Researcher: A helix-borne glutamate on this Bacillaceae hydrolase meets two loops of my nanobody at once.

The target is: MERYTYYVTMETGQIHREPFDEQVKYYEVLASEHEIHEIERLFEELHNTEYSPDAYTSPLNEKKTQEHRNKQQLILDKIFVSIYELGTEPTKEEIRTMNGLNQRV

The starting nanobody is: EVQLVESGGGLVQPGGSLTLSCAASGFTYIIGSMAWYRQAPGKKRELVAGITLLGRTEYMDSVKGRFTISRDNAKNSVYLQMNSLRAEDTAVYYCAALEISYNSMTLYWGQGTLVTVSS

Structure prediction before any mutation:
């Protein structure tokens, strides 16, 4: 299974084989095409959640709005997990530093 | 709080097979990587096999071709199929799981299950 370097942005959900723009934060991952397609699917799922007609709700529909935010957060967490797990060692170390990895022995 | 429950350990003859299972429960966030480690008496705990949320696997060199890790994401369970067992595989096997969100990471361990390979 061949793996290539990809650059992934959380801000726009773009994935490139080369760095795109130094103004946008990229995470560097080492992944197969299959693994990248799974991340693309997750970004598409997130996008579909954002464009759901039901997401444009009145103030009286607070429960539905909260359910949409929970679903979005779950998808974002899955993407973030995938970036960490496929990340190059610099990417993994950056994320560990940001999150303060806890270990239970 | 996350709990990992291993099962499937036991006594087996050289050349035999065992399947280890581990189920995660009590998690709040996504369970990312799951893995099996082992520790023989007097030795450091070592990674045997790991599997990511998306299914990428890794194996220590001495078990490649003999052991297969798999997971069931619906059950948050991980399995280790151990074939062609050798005396050197004798150890306590531990399940490990990484619980992740965008602002939190915690590595959890199970209690361990003993595998003994002896004639």
């Amino acid at each position: 299974m061949e793996r290539y370097t990809y650059y992934v942005t959380m801000e726009t959900g773009q994935i490139h084989r080369e760095p795109f723009d130094e103004q946008v934060k990229y995470y560097e991952v080492l992944a197969s095409e299959h693994e990248i397609h799974e991340i693309e699917r997750l970004f598409e799922e997130l996008h579909n959640t954002e464009y759901s007609p039901d997401a444009y709700t009145s103030p009286l529909n607070e429960k539905k709005t909260q359910e949409h935010r929970n679903k979005q957060q779950l998808i974002l967490d899955k993407i973030f997990v995938s970036i960490y797990e496929l990340g190059t060692e610099p990417t993994k170390e950056e994320i560990r530093t940001m999150n303060g990895l806890n270990q239970r022995v | 709080e996350v709990q990992l429950v291993e099962s499937g350990g036991g006594l087996v003859q050289p050349g035999g097979s065992l399947t280890l299972s581990c189920a995660a429960s009590g998690f709040t966030y996504i369970i990312g990587s799951m893995a099996w480690y082992r520790q023989a008496p007097g030795k450091k705990r070592e990674l045997v096999a790991g599997i990511t949320l998306l299914g990428r696997t890794e194996y220590m060199d001495s078990v490649k071709g003999r052991f297969t890790i798999s997971r069931d994401n619906a059950k948050n369970s991980v399995y280790l199929q151990m074939n062609s067992l050798r005396a050197e595989d004798t150890a306590v096997y531990y399940c490990a799981a990484l619980e992740i969100s965008y602002n939190s990471m915690t590595l959890y361990w199970g209690q361990g299950t003993l595998v003994t390979v002896s004639s």

Modeller: That is target E85, met by CDR1 and CDR2. All structures and binding outcomes here are computed predictions, not measurements. Numbering runs sequentially along each chain, not by an antibody scheme. Each variant is compared with the reference, the best design so far.

Researcher: Binder T52 in CDR2 rests against target E85. What's the likely effect of T52S?

Modeller: Likely no real change, so threonine stays. Serine still touches target E85, suggesting the methyl group adds little.

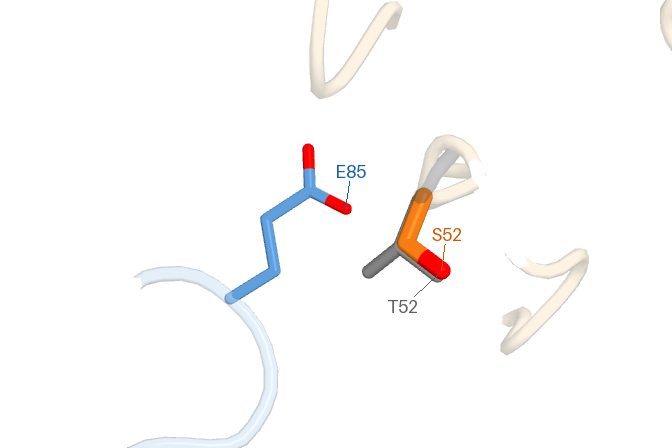
T52S beside target E85, with the old side chain gray, the new one orange and target residues blue. The close-ups each come from a single predicted structure, whose polar contacts are dashed; the text goes by what most predictions agree on, which may be fewer bonds.

Researcher: Binder L54 touches target E38. Is L54I likely to hurt the interaction?

Modeller: No, it probably stays the same, and leucine remains. Isoleucine touches target L86 instead, apparently an even trade.

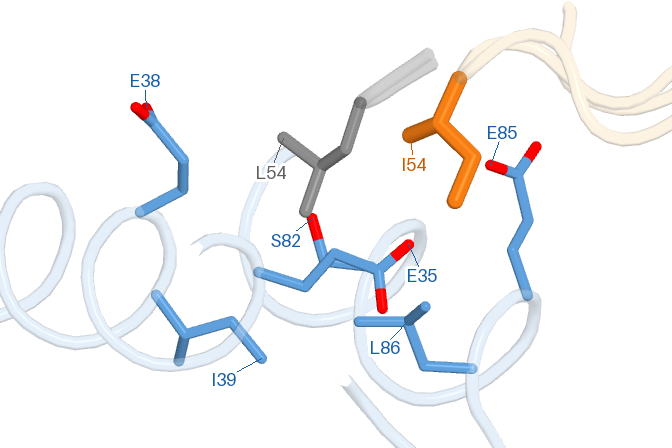
L54I with target E35, E38, E85 and L86.

Researcher: Binder I100 in CDR3 sits against target F80 and V81. Would I100M help or hurt?

Modeller: It is predicted to help, and this variant becomes the reference. Methionine keeps target V81 and exchanges F80 for Y84. Its longer, flexible chain may fit this hydrophobic helix face better.

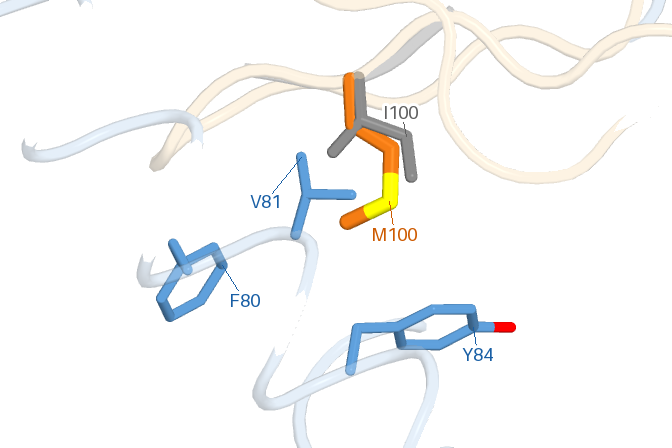
I100M with target F80, V81 and Y84.

Researcher: Binder L53 touches target V81, and its backbone hydrogen-bonds to E85. Could L53T cost some grip?

Modeller: No, the predicted grip tightens, and the substitution is kept. Threonine gives up target V81 but retains the backbone bond, adding packing and a side-chain hydrogen bond to E85. Pairing a hydroxyl with that carboxylate probably explains the gain.

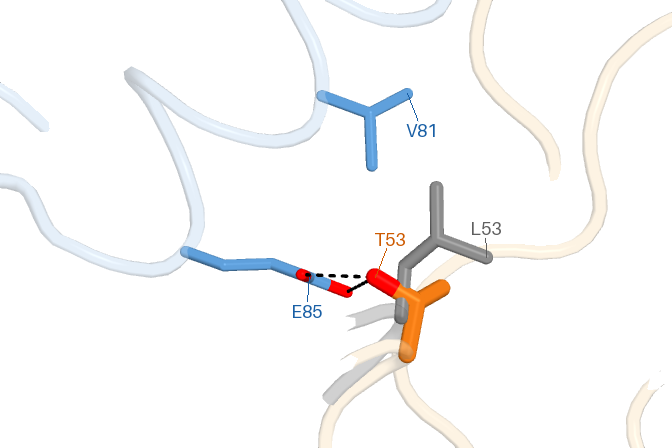
L53T with target V81 and E85.

Researcher: Binder Y102 in CDR3 now touches target Q73 and F80, with a backbone hydrogen bond to D77. Should I expect Y102F to boost binding?

Modeller: No, expect a decline, so tyrosine stays. Phenylalanine keeps target F80 and D77 and adds a backbone bond to N99, but loses Q73. A polar group on the ring may suit that glutamine.

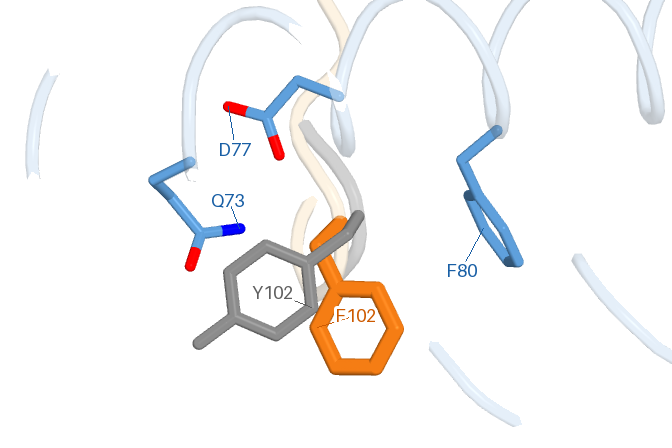
Y102F with target Q73, D77 and F80.

Researcher: Binder T53 holds target E85 through both backbone and side chain. Before I order T53F, does it hurt binding?

Modeller: Yes, predicted binding suffers, and threonine stays. Phenylalanine reaches target K78 and V81 but keeps only the backbone bond to E85. Nonpolar contact apparently cannot replace the hydroxyl's bond.

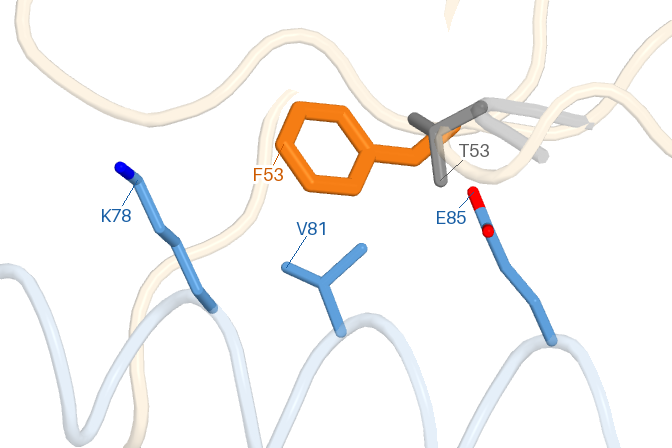
T53F with target K78, V81 and E85.

Researcher: Back to binder Y102, against target Q73, D77 and F80. What's the likely effect of Y102H?

Modeller: Likely little change, so the reference stands. Histidine loses target F80 but hydrogen-bonds to Q73 and D77 through its side chain, plausibly offsetting the lost packing.

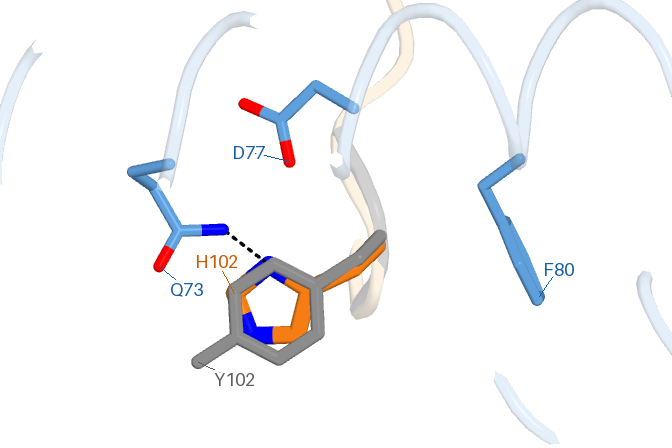
Y102H with target Q73, D77 and F80.

Researcher: Binder L98 in CDR3 leans on target Y84. Is L98V likely to hurt the interaction?

Modeller: Yes, it likely does, so leucine is retained. Valine makes no lasting target contact, probably because it is too short.

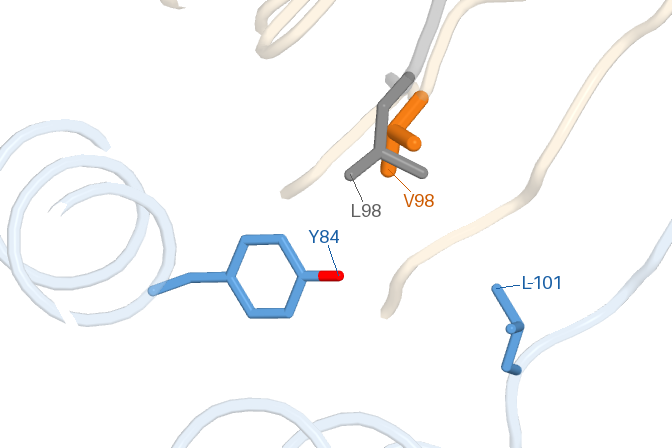
L98V with target Y84 and L101.

Researcher: Binder S101 now only grazes target D77, F80 and N99. Would S101G help or hurt?

Modeller: It is predicted to hurt badly, and serine stays. Glycine grazes the same residues, so the contacts don't explain it. Its extra backbone freedom might unsettle CDR3.

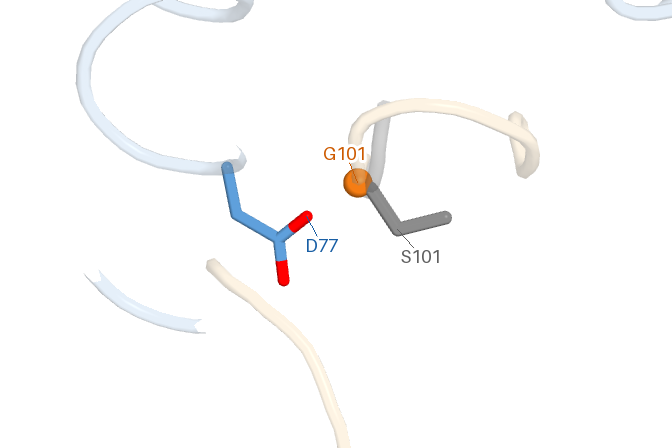
S101G beside target D77.

Researcher: Binder S33 in CDR1 hydrogen-bonds to target E85 through backbone and side chain. Could S33L cost some grip?

Modeller: No, the modelled grip tightens, making this the reference. Leucine trades those bonds for contact with target V105, which binder L98 now touches too. Binder Y102 gains target L76, and binder S104 gains a backbone bond to target N99, while binder M105 and T106 lose their contacts with target N102, and T106 with R104. Hydrophobic packing around target V105 may outweigh the losses.

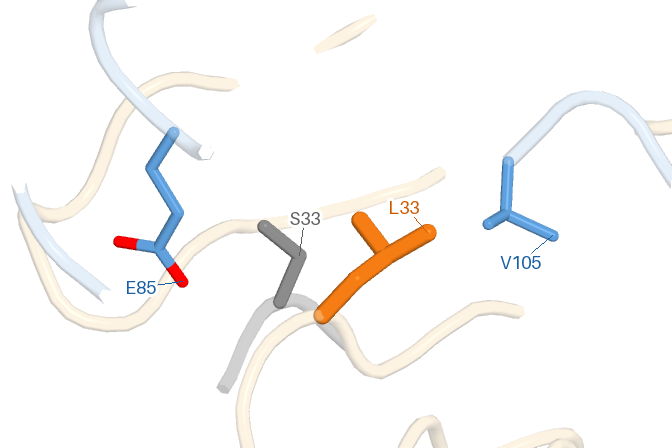
S33L with target E85 and V105.

Researcher: Binder I30 in CDR1 nestles among target L74, D77, K78 and V81. Should I expect I30R to boost binding?

Modeller: No, expect a steep decline, so isoleucine stays. Arginine touches only target K78, and the binder also loses contacts with target L86, N99 and V105. Charge repulsion from the lysine and lost packing probably both contribute.

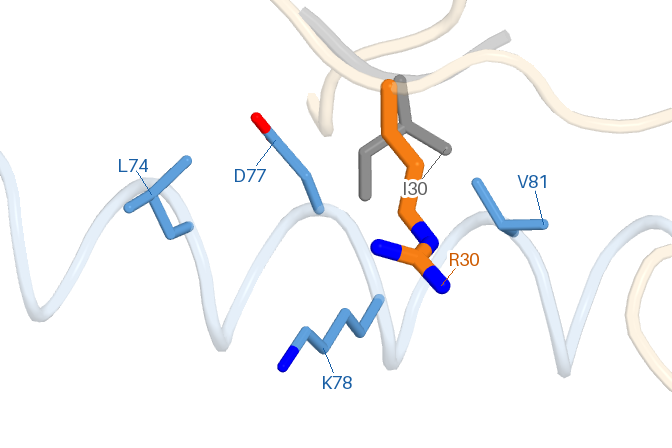
I30R with target L74, D77, K78 and V81.

Researcher: Binder L33 rests on target V105. Before L33D goes on the order sheet, does it hurt binding?

Modeller: Yes, predicted binding suffers greatly, and leucine stays. Aspartate sits near target E85, and binder positions 33, 98 and 107 all lose target V105, although contacts with target N102 and R104 return. The acid likely repels the glutamate and disrupts the hydrophobic cluster.

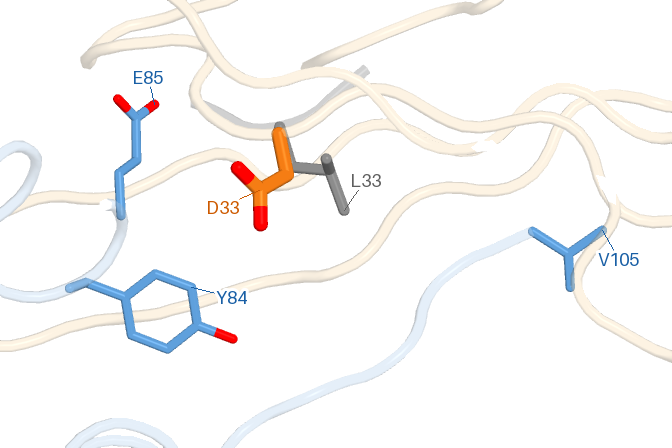
L33D with target Y84, E85 and V105.

Researcher: Binder Y29 in CDR1 just brushes target D77. What's the likely effect of Y29E?

Modeller: Likely a large loss in binding, so tyrosine remains. The variant cannot be placed reliably on the target, leaving the cause uncertain. Repulsion from target D77 or a change in loop shape is possible.

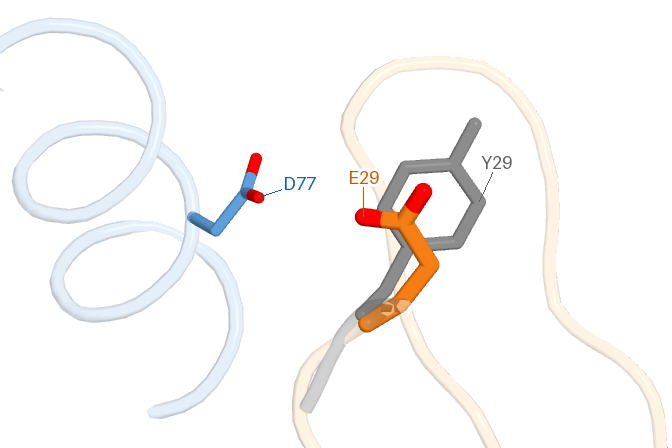
Y29E near target D77, with the variant laid onto the reference's pose.

Researcher: Binder L107 in CDR3 now contacts target Q103 and V105. Could you tell me whether L107E is likely to hurt?

Modeller: Yes, it likely hurts, and it is not kept. Glutamate retains target V105 but loses Q103. Binder L33 also slips off that valine, and binder S104 loses its bond to target N99. A charge seems ill suited to this nonpolar cluster.

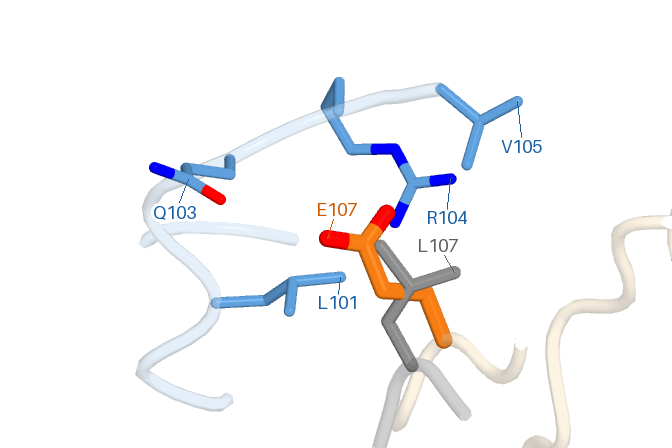
L107E with target L101, Q103, R104 and V105.

Researcher: Returning to binder I30, against target L74, D77, K78 and V81, would I30Y help or hurt?

Modeller: The prediction is that it hurts considerably, so isoleucine remains. Tyrosine keeps those contacts except target V81, and binder Y102 loses target L76. Taken with arginine, this suggests the spot prefers a compact aliphatic side chain.

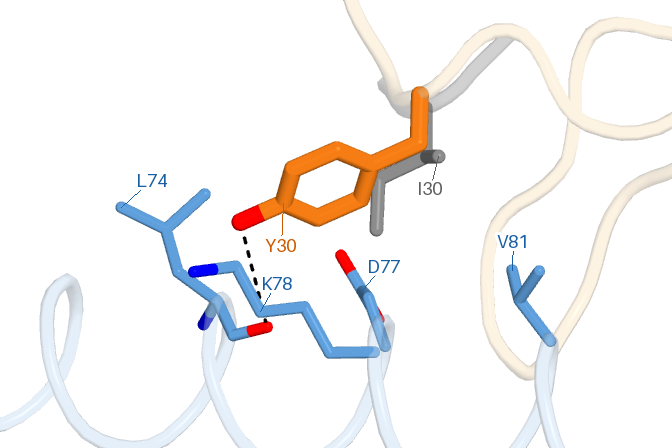
I30Y with target L74, D77, K78 and V81.

Researcher: Binder L54 now lies against target L86. Could L54V cost some grip?

Modeller: Yes, the predicted grip loosens sharply, and leucine stays. The nanobody docks differently, with valine against target Y51. Since isoleucine was tolerated in an earlier reference, reach may matter more than branching, though the altered pose makes that tentative.

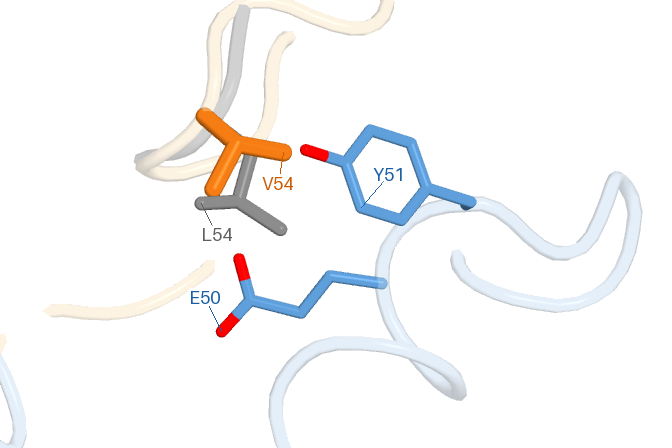
L54V with target E50 and Y51, with the reference binder laid onto the new pose.

Researcher: Binder Y102 now touches target Q73, L76 and F80, with its backbone bonded to D77. Should I expect Y102W to boost binding?

Modeller: No, expect a large decline, so tyrosine stays. Tryptophan loses only target L76, while binder L54 gains target E35 and binder M100 gains target F80. The bulkier ring may fit poorly, but the contacts hardly explain so large a drop.

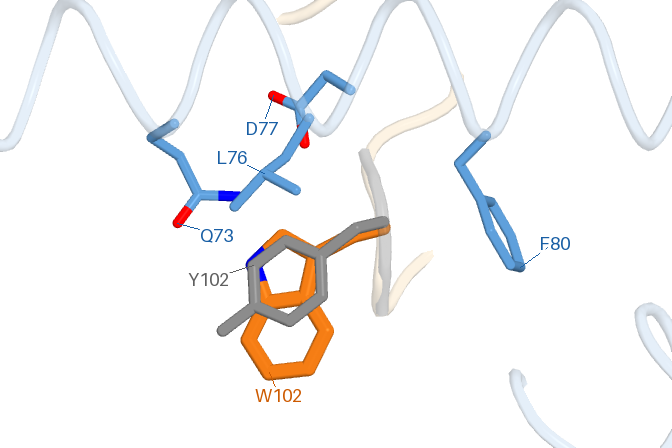
Y102W with target Q73, L76, D77 and F80.

Researcher: Which design comes out best overall?

Modeller: The one carrying I100M, L53T and S33L. It is predicted to bind far better than the start, with a confidently modelled interface.

Its sequence is: EVQLVESGGGLVQPGGSLTLSCAASGFTYIIGLMAWYRQAPGKKRELVAGITTLGRTEYMDSVKGRFTISRDNAKNSVYLQMNSLRAEDTAVYYCAALEMSYNSMTLYWGQGTLVTVSS

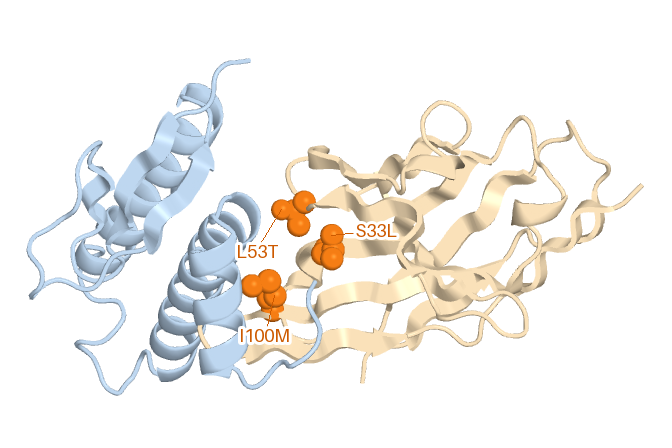
The final complex, with the target pale blue, the binder pale orange and the side chains from S33L, L53T and I100M as orange spheres.

Researcher: What does this target want from a binder?

Modeller: The predictions favor hydrophobic contact along the target helix from L74 to L86: compact isoleucine at binder position 30, flexible methionine at 100 and a leucine-sized side chain at 54. Target E85 is best served by a hydroxyl at binder 53, and target V105 by leucines at binder 33, 98 and 107. Binder 102 favors a single ring with a polar group, tyrosine or histidine. Binder R56 forms a salt bridge with target E35, and binder M105 lies among target Y84, I95 and L101, though neither was varied.

The predictions argue against positive charge beside target K78, acids at binder 29, 33 or 107, bulkier side chains at binder 30, 53 or 102, and shortening binder 54 or 98. They also favor keeping binder Y29 and S101, which appear to matter despite scarcely touching the target.